Remodelling a helical minibinder against HPr, round by round

Our target is the bacterial phosphocarrier protein HPr, a small protein that relays phosphate through the sugar-uptake system by way of a histidine, His15.

Target sequence: MRCVDLRIVNKLGLHARASSKFIQVARQFRCNIEIGVRDGELVDAKGILNLLTLAAGKGTVLTLRVNGEDEEDALEALKSIIADRFGEAE

The modelled site combines two helical stretches with nearby loops. One stretch offers Ala16, Arg17, Ser20 and Arg27; the other offers Ile48, Leu49, Leu52 and Thr53. Leu12, Leu14, His15, Gly47 and Ala55 lie in loops. So the binder meets a greasy patch with positive charge beside it.

The binder is a 65-residue minibinder that uses two helices.

Starting design: SLDEDLSEEQEERLQEAADIERELKRELRAYVRKNPDDAARRVVKQVIRQLEEFLRETFEEVEAQ

A model of the two together, with the target as the first chain:
């Protein structure tokens, strides 16, 4: 199991398109993936409703918890898309 | 014609948006059934607005290409 804090860096945050890209990546992995605002409750990160209700804007620190056979690959992939601003120019 | 000559990437993007719309609407219906209060209505309105914006942006991007 891995549990890390990651900062949202794209201008619009976890809006619908960014959340869609997050779940597209998250669903490629078999491990359990959970997400929440730091110090908050963690929710299933493979469901789009859960991501949209976080309302996480730029600068928000999220806790990401991955647990399963492919947890390291999932963690690296999710870190990468967040760092890449979900492919957004800003 | 844009509709008849969509690239593989454009078709995948439209299918992805349709899948997300279908899944989100299913999740919202279940959520409303479990949470019939006013606070849940605000969550639903927020999420529906986000879904509509996502769909509009997706269709506009496909049409512009």
């Amino acid at each position: 199991m891995r549990c890390v804090d990651l900062r949202i860096v794209n201008k619009l945050g976890l809006h619908a398109r960014a959340s869609s890209k997050f779940i597209q990546v998250a669903r490629q992995f078999r491990c359990n993936i959970e997400i929440g605002v730091r110090d908050g409750e963690l929710v299933d990160a493979k469901g789009i409703l859960n991501l949209l209700t976080l309302a996480a804007g730029k600068g928000t620190v999220l806790t990401l918890r991955v647990n399963g056979e492919d947890e390291e690959d999932a963690l690296e992939a999710l870190k990468s898309i967040i760092a890449d601003r979900f492919g957004e120019a800003e | 014609s844009l509709d008849e000559d969509l690239s593989e990437e454009q078709e995948e993007r439209l299918q992805e948006a349709a899948d997300i719309e279908r899944e989100l609407k299913r999740e919202l219906r279940a959520y409303v059934r479990k949470n019939p209060d006013d606070a849940a209505r605000r969550v639903v309105k927020q999420v529906i607005r986000q879904l509509e914006e996502f769909l509009r942006e997706t269709f506009e991007e496909v049409e512009a290409q």

In the starting model, the binder's Leu24, Leu28, Tyr31 and Val47 cover the target's Leu49, while Phe54 lies against Ala16 and Arg17. Glu23 and Glu61 form salt bridges with Arg27 and Arg17. Everything here, structures and binding effects alike, is computed, and nothing has been measured. Each round starts from the best design so far and is judged against it.

1. Round 1 is R13K + L28I + V43I. On the binder's first helix, Arg13 sits near the target's Arg17, like charge facing like, and Leu28 packs against Leu49. On the second helix, Val43 only grazes Thr53. Per the model, R13K + L28I + V43I probably boosts affinity for the target, a plain gain, and it becomes the best design so far. Lys13 now has no steady contact and Ile28 only brushes Leu49, but Ile43 rests firmly on Thr53. Elsewhere, Glu23 reaches Ile48 and Gln50 hydrogen-bonds to Leu52's backbone. The bulkier Ile43 may help, though nothing separates the three substitutions.

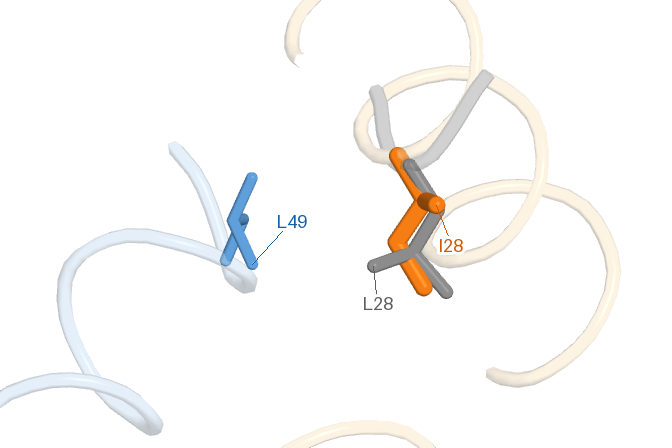
Close-up of L28I beside the target's Leu49, with the old side chain gray, the new one orange and the target blue. Dashes in these pictures mark polar contacts in a single prediction; a bond that most other predictions lack is treated as absent in the text.

2. Round 2 is Y31R + Q50H + E57R. Tyr31, on the first helix, packs on the target's Leu49. Gln50, on the second, packs on Leu52 and hydrogen-bonds to its backbone; Glu57, further along, has no steady contact. The Y31R + Q50H + E57R variant's affinity for the target is predicted to decrease, and by a lot, so the best design stands. The model offers no trustworthy placement, hence no new contacts to read. One likely factor is Arg31, which puts a charge where an aromatic ring met a leucine.

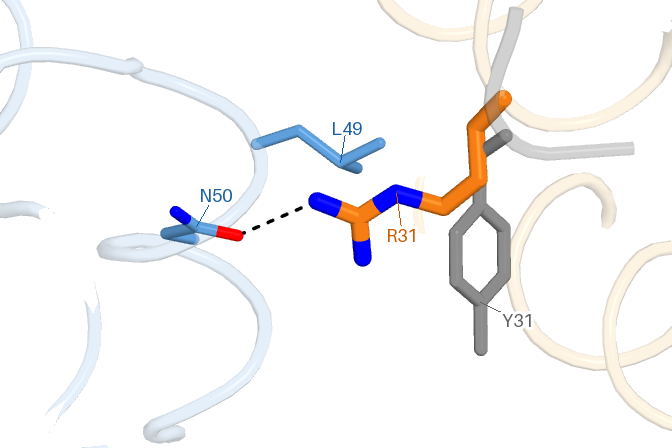
Close-up of Y31R with the target's Leu49 and Asn50.

3. Round 3 is I20V + L24F + F54I, three exchanges among hydrophobic residues. Ile20 packs on the target's Ser20, Leu24 on Ile48, Leu49 and Leu52, and Phe54 on Ala16 and Arg17. Under I20V + L24F + F54I, the affinity of this binder is predicted to move sharply downward, and the best design is unchanged. Again the pose is too uncertain to show what replaces those contacts. Polarity hardly changes, so side-chain size and shape may matter here, but the three effects can't be told apart.

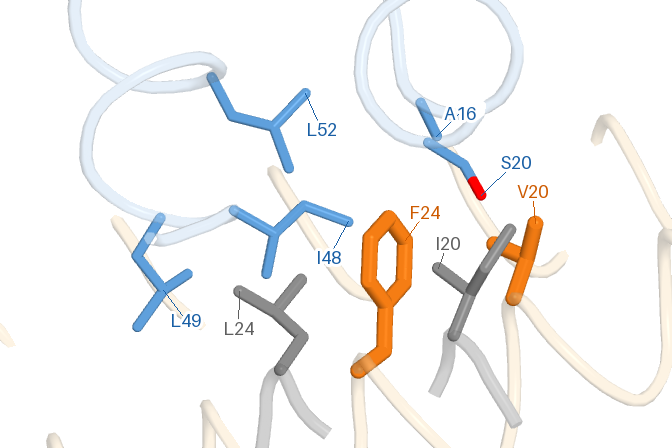
Close-up of L24F and I20V with the target's Ala16, Ser20, Ile48, Leu49 and Leu52.

4. Round 4 is D3Y + Q50H. Asp3 sits in a binder loop, without steady contact with the target. Gln50 is the residue that packs on Leu52 and hydrogen-bonds to its backbone. Per the model, D3Y + Q50H probably lowers affinity for the target, by a wide margin, and the best design stays put. No reliable interface emerges. Since Asp3 touches nothing steadily, losing Gln50's contacts is the likelier cause, but Tyr3 isn't cleared.

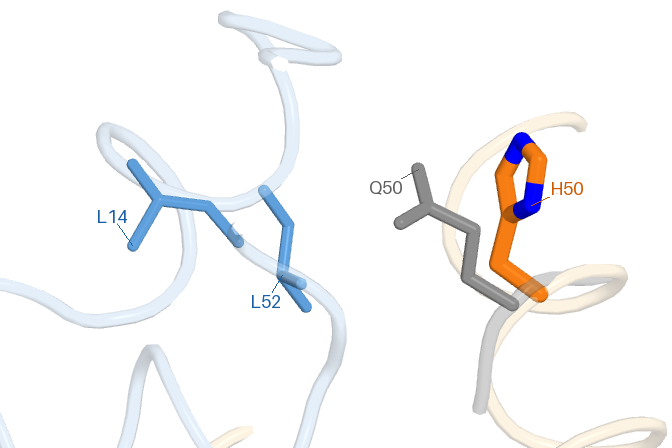
Close-up of Q50H with the target's Leu14 and Leu52.

5. Round 5 is E11Q + E57R. Glu11 is on the first helix and Glu57 on the second, and neither has a steady contact with the target. The E11Q + E57R variant's affinity for the target is predicted to increase, and the gain is large. It becomes the best design so far. Gln11 still touches nothing steadily, while Arg57 now packs on Leu12. Arginine's long side chain plausibly adds useful cover there, though E11Q came along too. Recall that E57R was also in round 2, so its value seems to depend on the company it keeps.

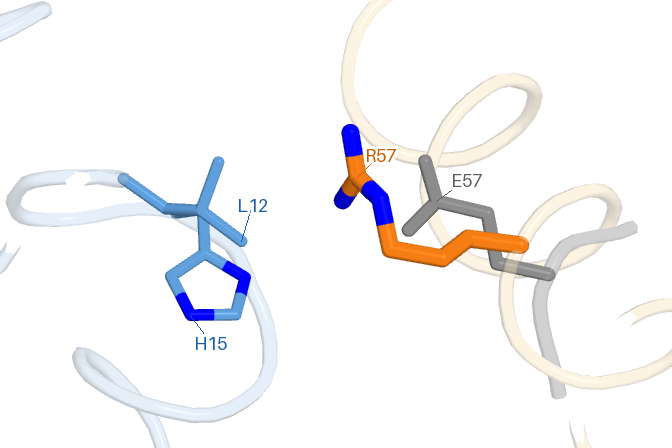
Close-up of E57R with the target's Leu12 and His15.

6. Round 6 is I20F + E23Q + T58E. All three residues face the target: Ile20 packs on Ser20, Glu23 forms a salt bridge with Arg27, and Thr58 lightly brushes Arg17. Under I20F + E23Q + T58E, the affinity of this binder is predicted to move far downward, so round 5's design remains the best. The model can't place the variant with confidence. Neutral Gln23 can't keep the salt bridge, which may be part of the story.

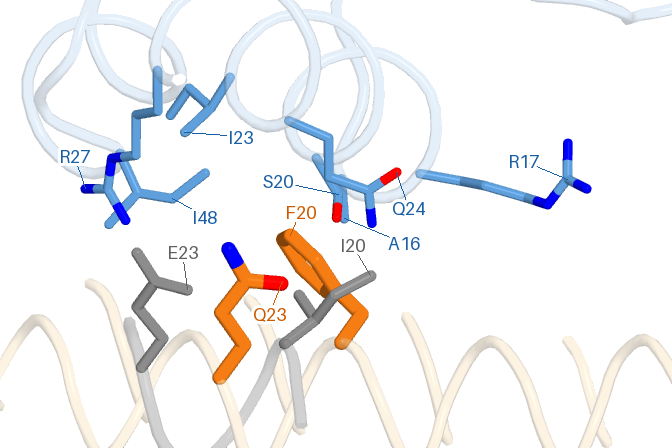
Close-up of I20F and E23Q with the target's Ala16, Arg17, Ser20, Ile23, Gln24, Arg27 and Ile48.

7. Round 7 is V47I + F54W, both on the second helix. Val47 packs on the target's Leu49 and Leu52; Phe54 packs on Ala16 and Arg17. Per the model, V47I + F54W probably lowers affinity for the target, heavily, and the best design holds. There is no dependable pose to compare. Both new side chains are larger and still hydrophobic, so crowding is possible, but the contacts don't settle it.

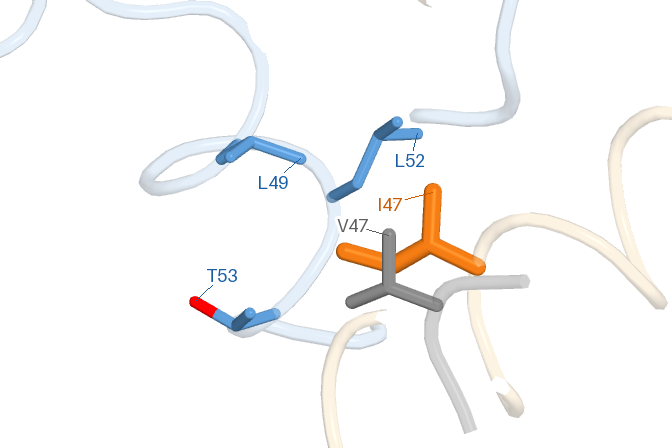
Close-up of V47I with the target's Leu49, Leu52 and Thr53.

8. Round 8 is E27F + V47N. Glu27, on the first helix, is busy: it forms a salt bridge with the target's Arg27, packs on Gly47, Ile48 and Leu49, and hydrogen-bonds to the backbone of Ile48 and Leu49. Val47 packs on Leu49 and Leu52. The E27F + V47N variant's affinity for the target is predicted to decrease greatly, and the best design stays. Its new contacts can't be read. Phenylalanine has no charge for Arg27, and asparagine is polar against leucines; either could hurt.

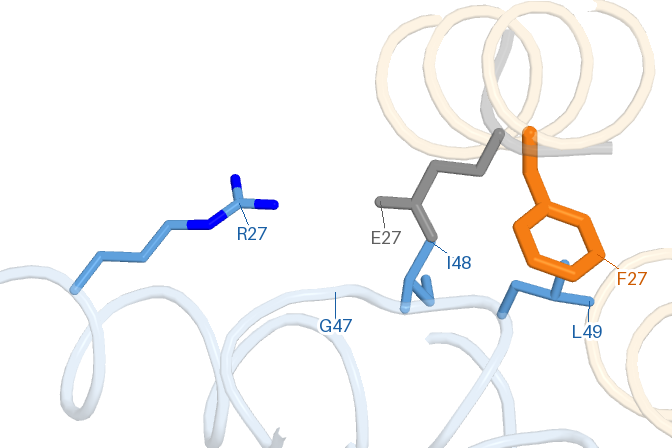
Close-up of E27F, laid onto the earlier design's pose, with the target's Arg27, Gly47, Ile48 and Leu49.

9. Round 9 is E27I + I43R. Glu27 has the salt bridge, packing and backbone hydrogen bonds just described, and Ile43 packs on the target's Thr53. Under E27I + I43R, the affinity of this binder is predicted to move steeply downward. The best design is retained. The interface is left unresolved. Isoleucine can't replace Glu27's charge or hydrogen bonds, a probable cost, though Arg43 changes a second contact at once.

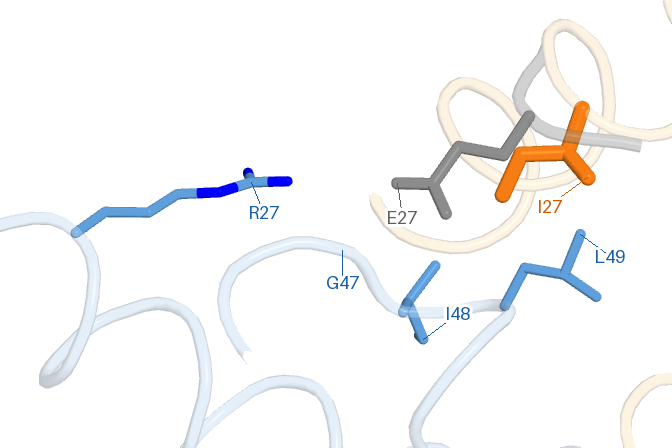
Close-up of E27I, laid onto the earlier design's pose, with the target's Arg27, Gly47, Ile48 and Leu49.

10. Round 10 is V47M + F54K. Val47 covers the target's Leu49 and Leu52, and Phe54 lies on Ala16 and Arg17. Per the model, V47M + F54K probably lowers affinity for the target, again by a large step, and we keep the best design. No firm contacts can be listed for the variant. Lys54 would bring positive charge towards Arg17, a plausible penalty; what methionine does alone is unknown.

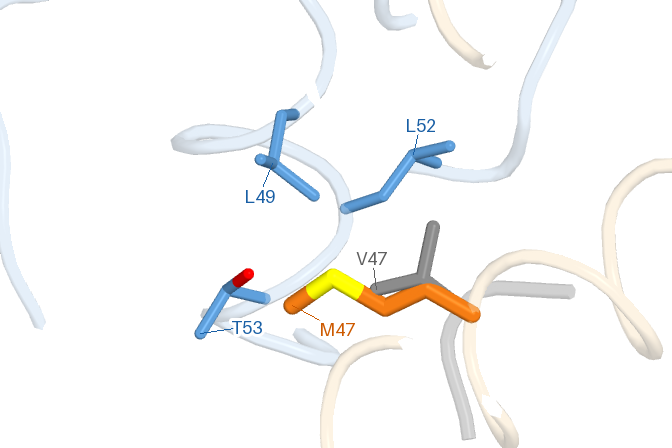
Close-up of V47M, laid onto the earlier design's pose, with the target's Leu49, Leu52 and Thr53.

11. Round 11 is E16K + E27R + Y31S, all on the first helix. Glu16 packs on and forms a salt bridge with the target's Arg17, Glu27 pairs with Arg27, and Tyr31 packs on Leu49. The E16K + E27R + Y31S variant's affinity for the target is predicted to decrease strongly, so the best design carries on. The model finds no pose it trusts. Two acids become bases opposite arginines, so repulsion is a reasonable suspect.

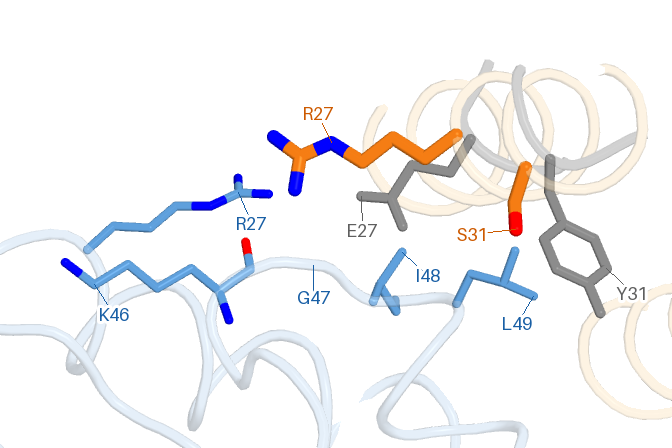
Close-up of E27R and Y31S, laid onto the earlier design's pose, with the target's Arg27, Lys46, Gly47, Ile48 and Leu49.

12. Round 12 is E16Y + E27I. These are the same two glutamates, one paired with the target's Arg17 and the other with Arg27. Under E16Y + E27I, the affinity of this binder is predicted to move well downward, and the best design is untouched. What the variant touches remains unclear. Both substitutions remove a negative charge that faced an arginine, which likely costs binding, in shares we can't assign.

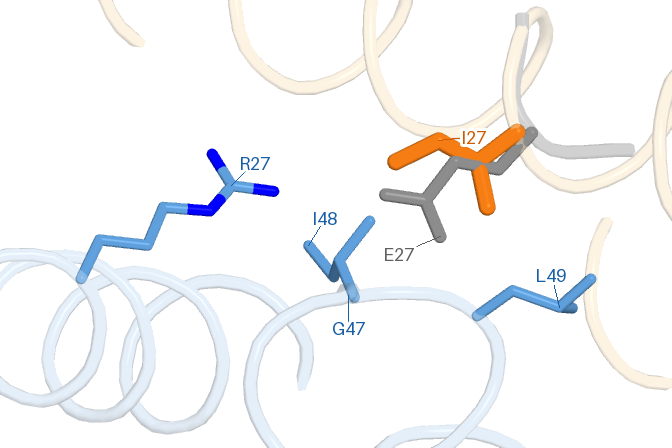
Close-up of E27I, laid onto the earlier design's pose, with the target's Arg27, Gly47, Ile48 and Leu49.

13. Round 13 is E16Q + E27L + Q50F. Glu16 and Glu27 hold their salt bridges to the target's Arg17 and Arg27, and Gln50 packs on Leu52 while hydrogen-bonding to its backbone. Per the model, E16Q + E27L + Q50F probably lowers affinity for the target, very substantially, leaving the best design in place. The predicted placement is too weak to interpret. Two charges and a hydrogen-bonding side chain go together, so the loss of polar partners is a fair guess.

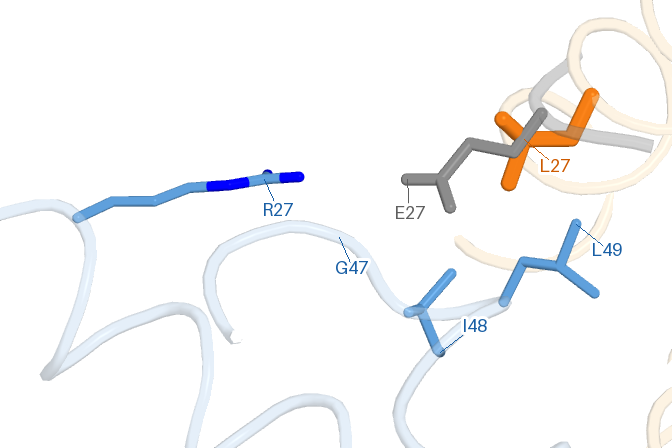
Close-up of E27L, laid onto the earlier design's pose, with the target's Arg27, Gly47, Ile48 and Leu49.

14. Round 14 is K25V + V47G. Lys25, on the first helix, has no steady contact with the target; Val47 packs on Leu49 and Leu52. The K25V + V47G variant's affinity for the target is predicted to decrease markedly, and the best design stands. No new interface can be described. Glycine has no side chain to cover the leucines, the simplest candidate cause, though K25V isn't excluded.

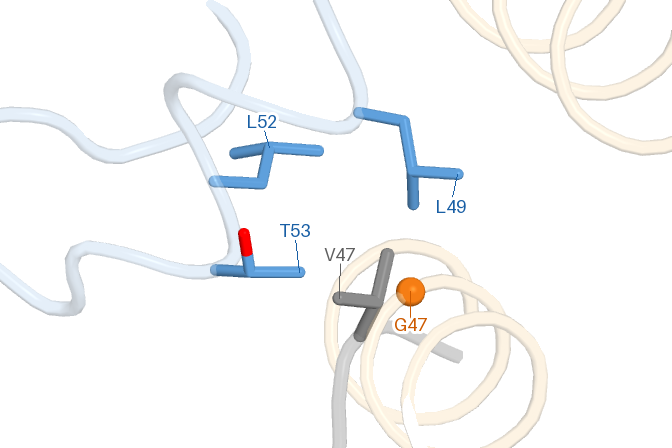
Close-up of V47G with the target's Leu49, Leu52 and Thr53.

15. Round 15 is V47F + Q50M + E61W, all on the second helix. Val47 packs on the target's Leu49 and Leu52, Gln50 packs on and hydrogen-bonds to Leu52, and Glu61 forms a salt bridge with Arg17. Under V47F + Q50M + E61W, the affinity of this binder is predicted to move a long way downward. The best design is kept. The variant's pose can't be relied on. Tryptophan can't supply Glu61's charge, one likely loss among three changes.

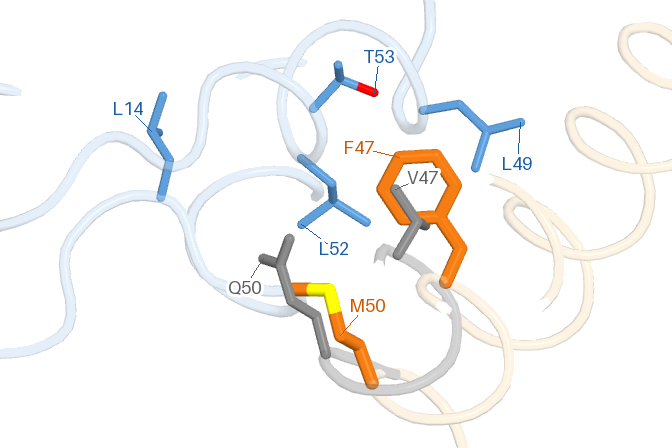
Close-up of V47F and Q50M with the target's Leu14, Leu49, Leu52 and Thr53.

16. Round 16 is V32A + Q50L + F54L. Val32 has no steady contact with the target, Gln50 serves Leu52, and Phe54 covers Ala16 and Arg17. Per the model, V32A + Q50L + F54L probably lowers affinity for the target, by a big margin, so the best design remains. There are no confident contacts to report. Leucine can't make Gln50's side-chain hydrogen bond, and at 54 it lacks the aromatic ring; either may contribute.

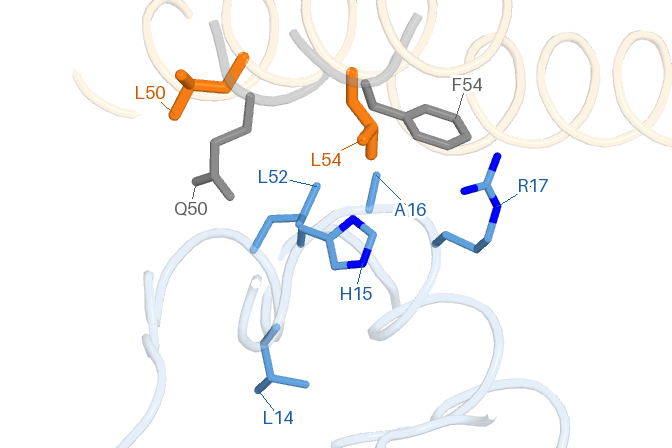
Close-up of Q50L and F54L, laid onto the earlier design's pose, with the target's Leu14, His15, Ala16, Arg17 and Leu52.

17. Round 17 is E27R + R57K + E61D. Glu27 pairs with the target's Arg27, Arg57 packs on Leu12, and Glu61 pairs with Arg17. The E27R + R57K + E61D variant's affinity for the target is predicted to decrease severely, and the best design holds its place. The model gives no clear view of the result. R57K and E61D keep their charges, so the reversal at 27 looks the likeliest problem, without being proven.

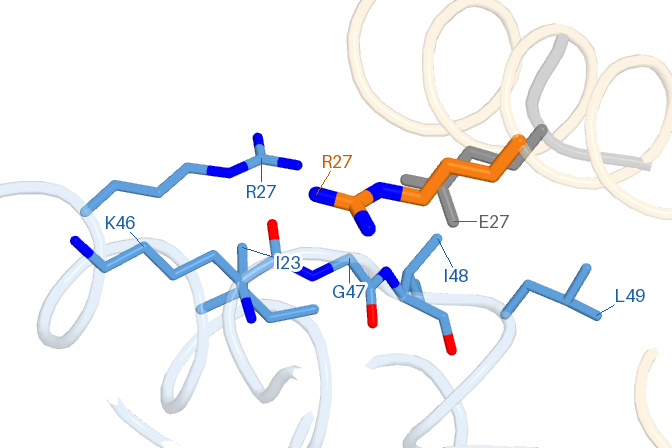
Close-up of E27R, laid onto the earlier design's pose, with the target's Ile23, Arg27, Lys46, Gly47, Ile48 and Leu49.

18. Round 18 is E23K + E61K. Glu23, on the first helix, forms a salt bridge with the target's Arg27, and Glu61, on the second, does so with Arg17. Under E23K + E61K, the affinity of this binder is predicted to move drastically downward; the best design is unchanged. No settled pose appears. Both substitutions turn attraction into likely repulsion, and there is no third change to blur that reading.

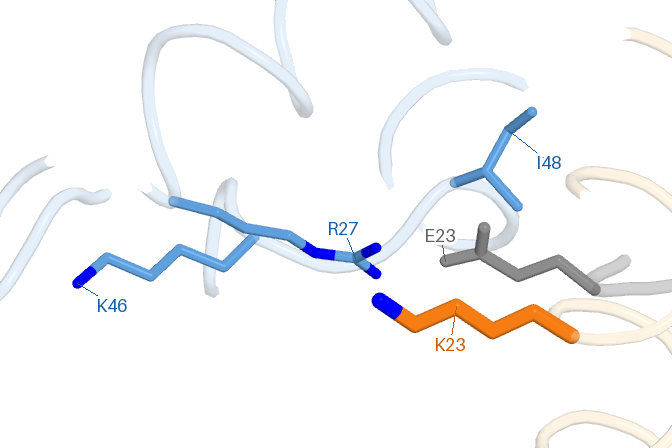
Close-up of E23K, laid onto the earlier design's pose, with the target's Arg27, Lys46 and Ile48.

19. Round 19 is E23I + I28S. Glu23 pairs with the target's Arg27, and Ile28 just grazes Leu49. Per the model, E23I + I28S probably lowers affinity for the target, a plain loss, and the best design stays. This time the contacts are readable. Ile23 has no steady contact, and Ser28 still only grazes Leu49. Ile20 gains packing on Arg17, but Leu24 loses Leu49, and Glu27 loses both its salt bridge to Arg27 and its packing on Gly47. Losing charge pairing around Arg27 probably outweighs the gain.

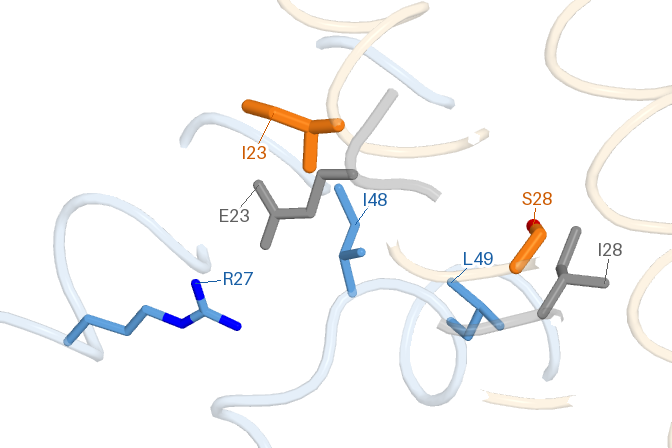
Close-up of E23I and I28S with the target's Arg27, Ile48 and Leu49.

The overall best is therefore the design from round 5, predicted to bind far better than the start. It carries R13K, L28I, V43I, E11Q and E57R.

Final design: SLDEDLSEEQQEKLQEAADIERELKREIRAYVRKNPDDAARRIVKQVIRQLEEFLRRTFEEVEAQ

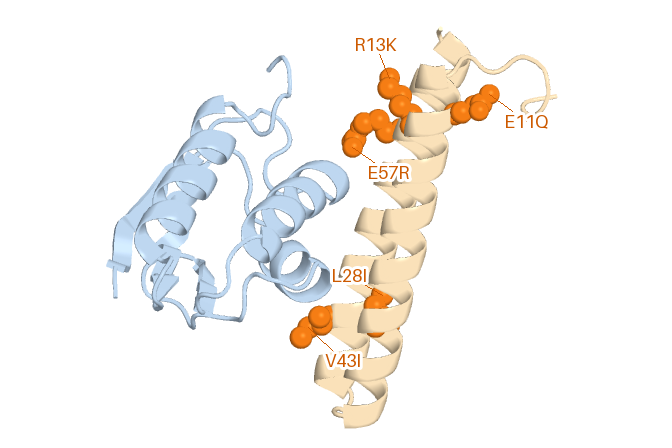
The whole final complex, with the target pale blue, the binder pale orange and the side chains that differ from the start as orange spheres.

So what does this target want from a binder? The predictions favor acids opposite its arginines: glutamate at 16 and 61 for Arg17, and at 23 and 27 for Arg27. Every round that replaces one of these loses, whether the newcomer is neutral or basic, and even E61D sits in a losing set. Glu27 looks especially valuable because it also packs and hydrogen-bonds around Ile48 and Leu49.

Against the leucine patch, the predictions favor Leu24, Tyr31 and a modest Val47; smaller, larger and polar replacements at 47 all appear in losing sets. They also favor Ile20 near Ser20, Ile43 on Thr53 and aromatic Phe54 over Ala16 and Arg17. Gln50 is best kept polar and able to hydrogen-bond at Leu52, since histidine and hydrophobic residues there all come with losses. Arg57 over Leu12 belongs to the largest gain.

What to avoid, then, is positive charge facing Arg17 or Arg27, and casual resizing of the hydrophobic contacts. Hold the single-position lessons loosely: every round combines substitutions, so these are patterns across sets, not isolated effects.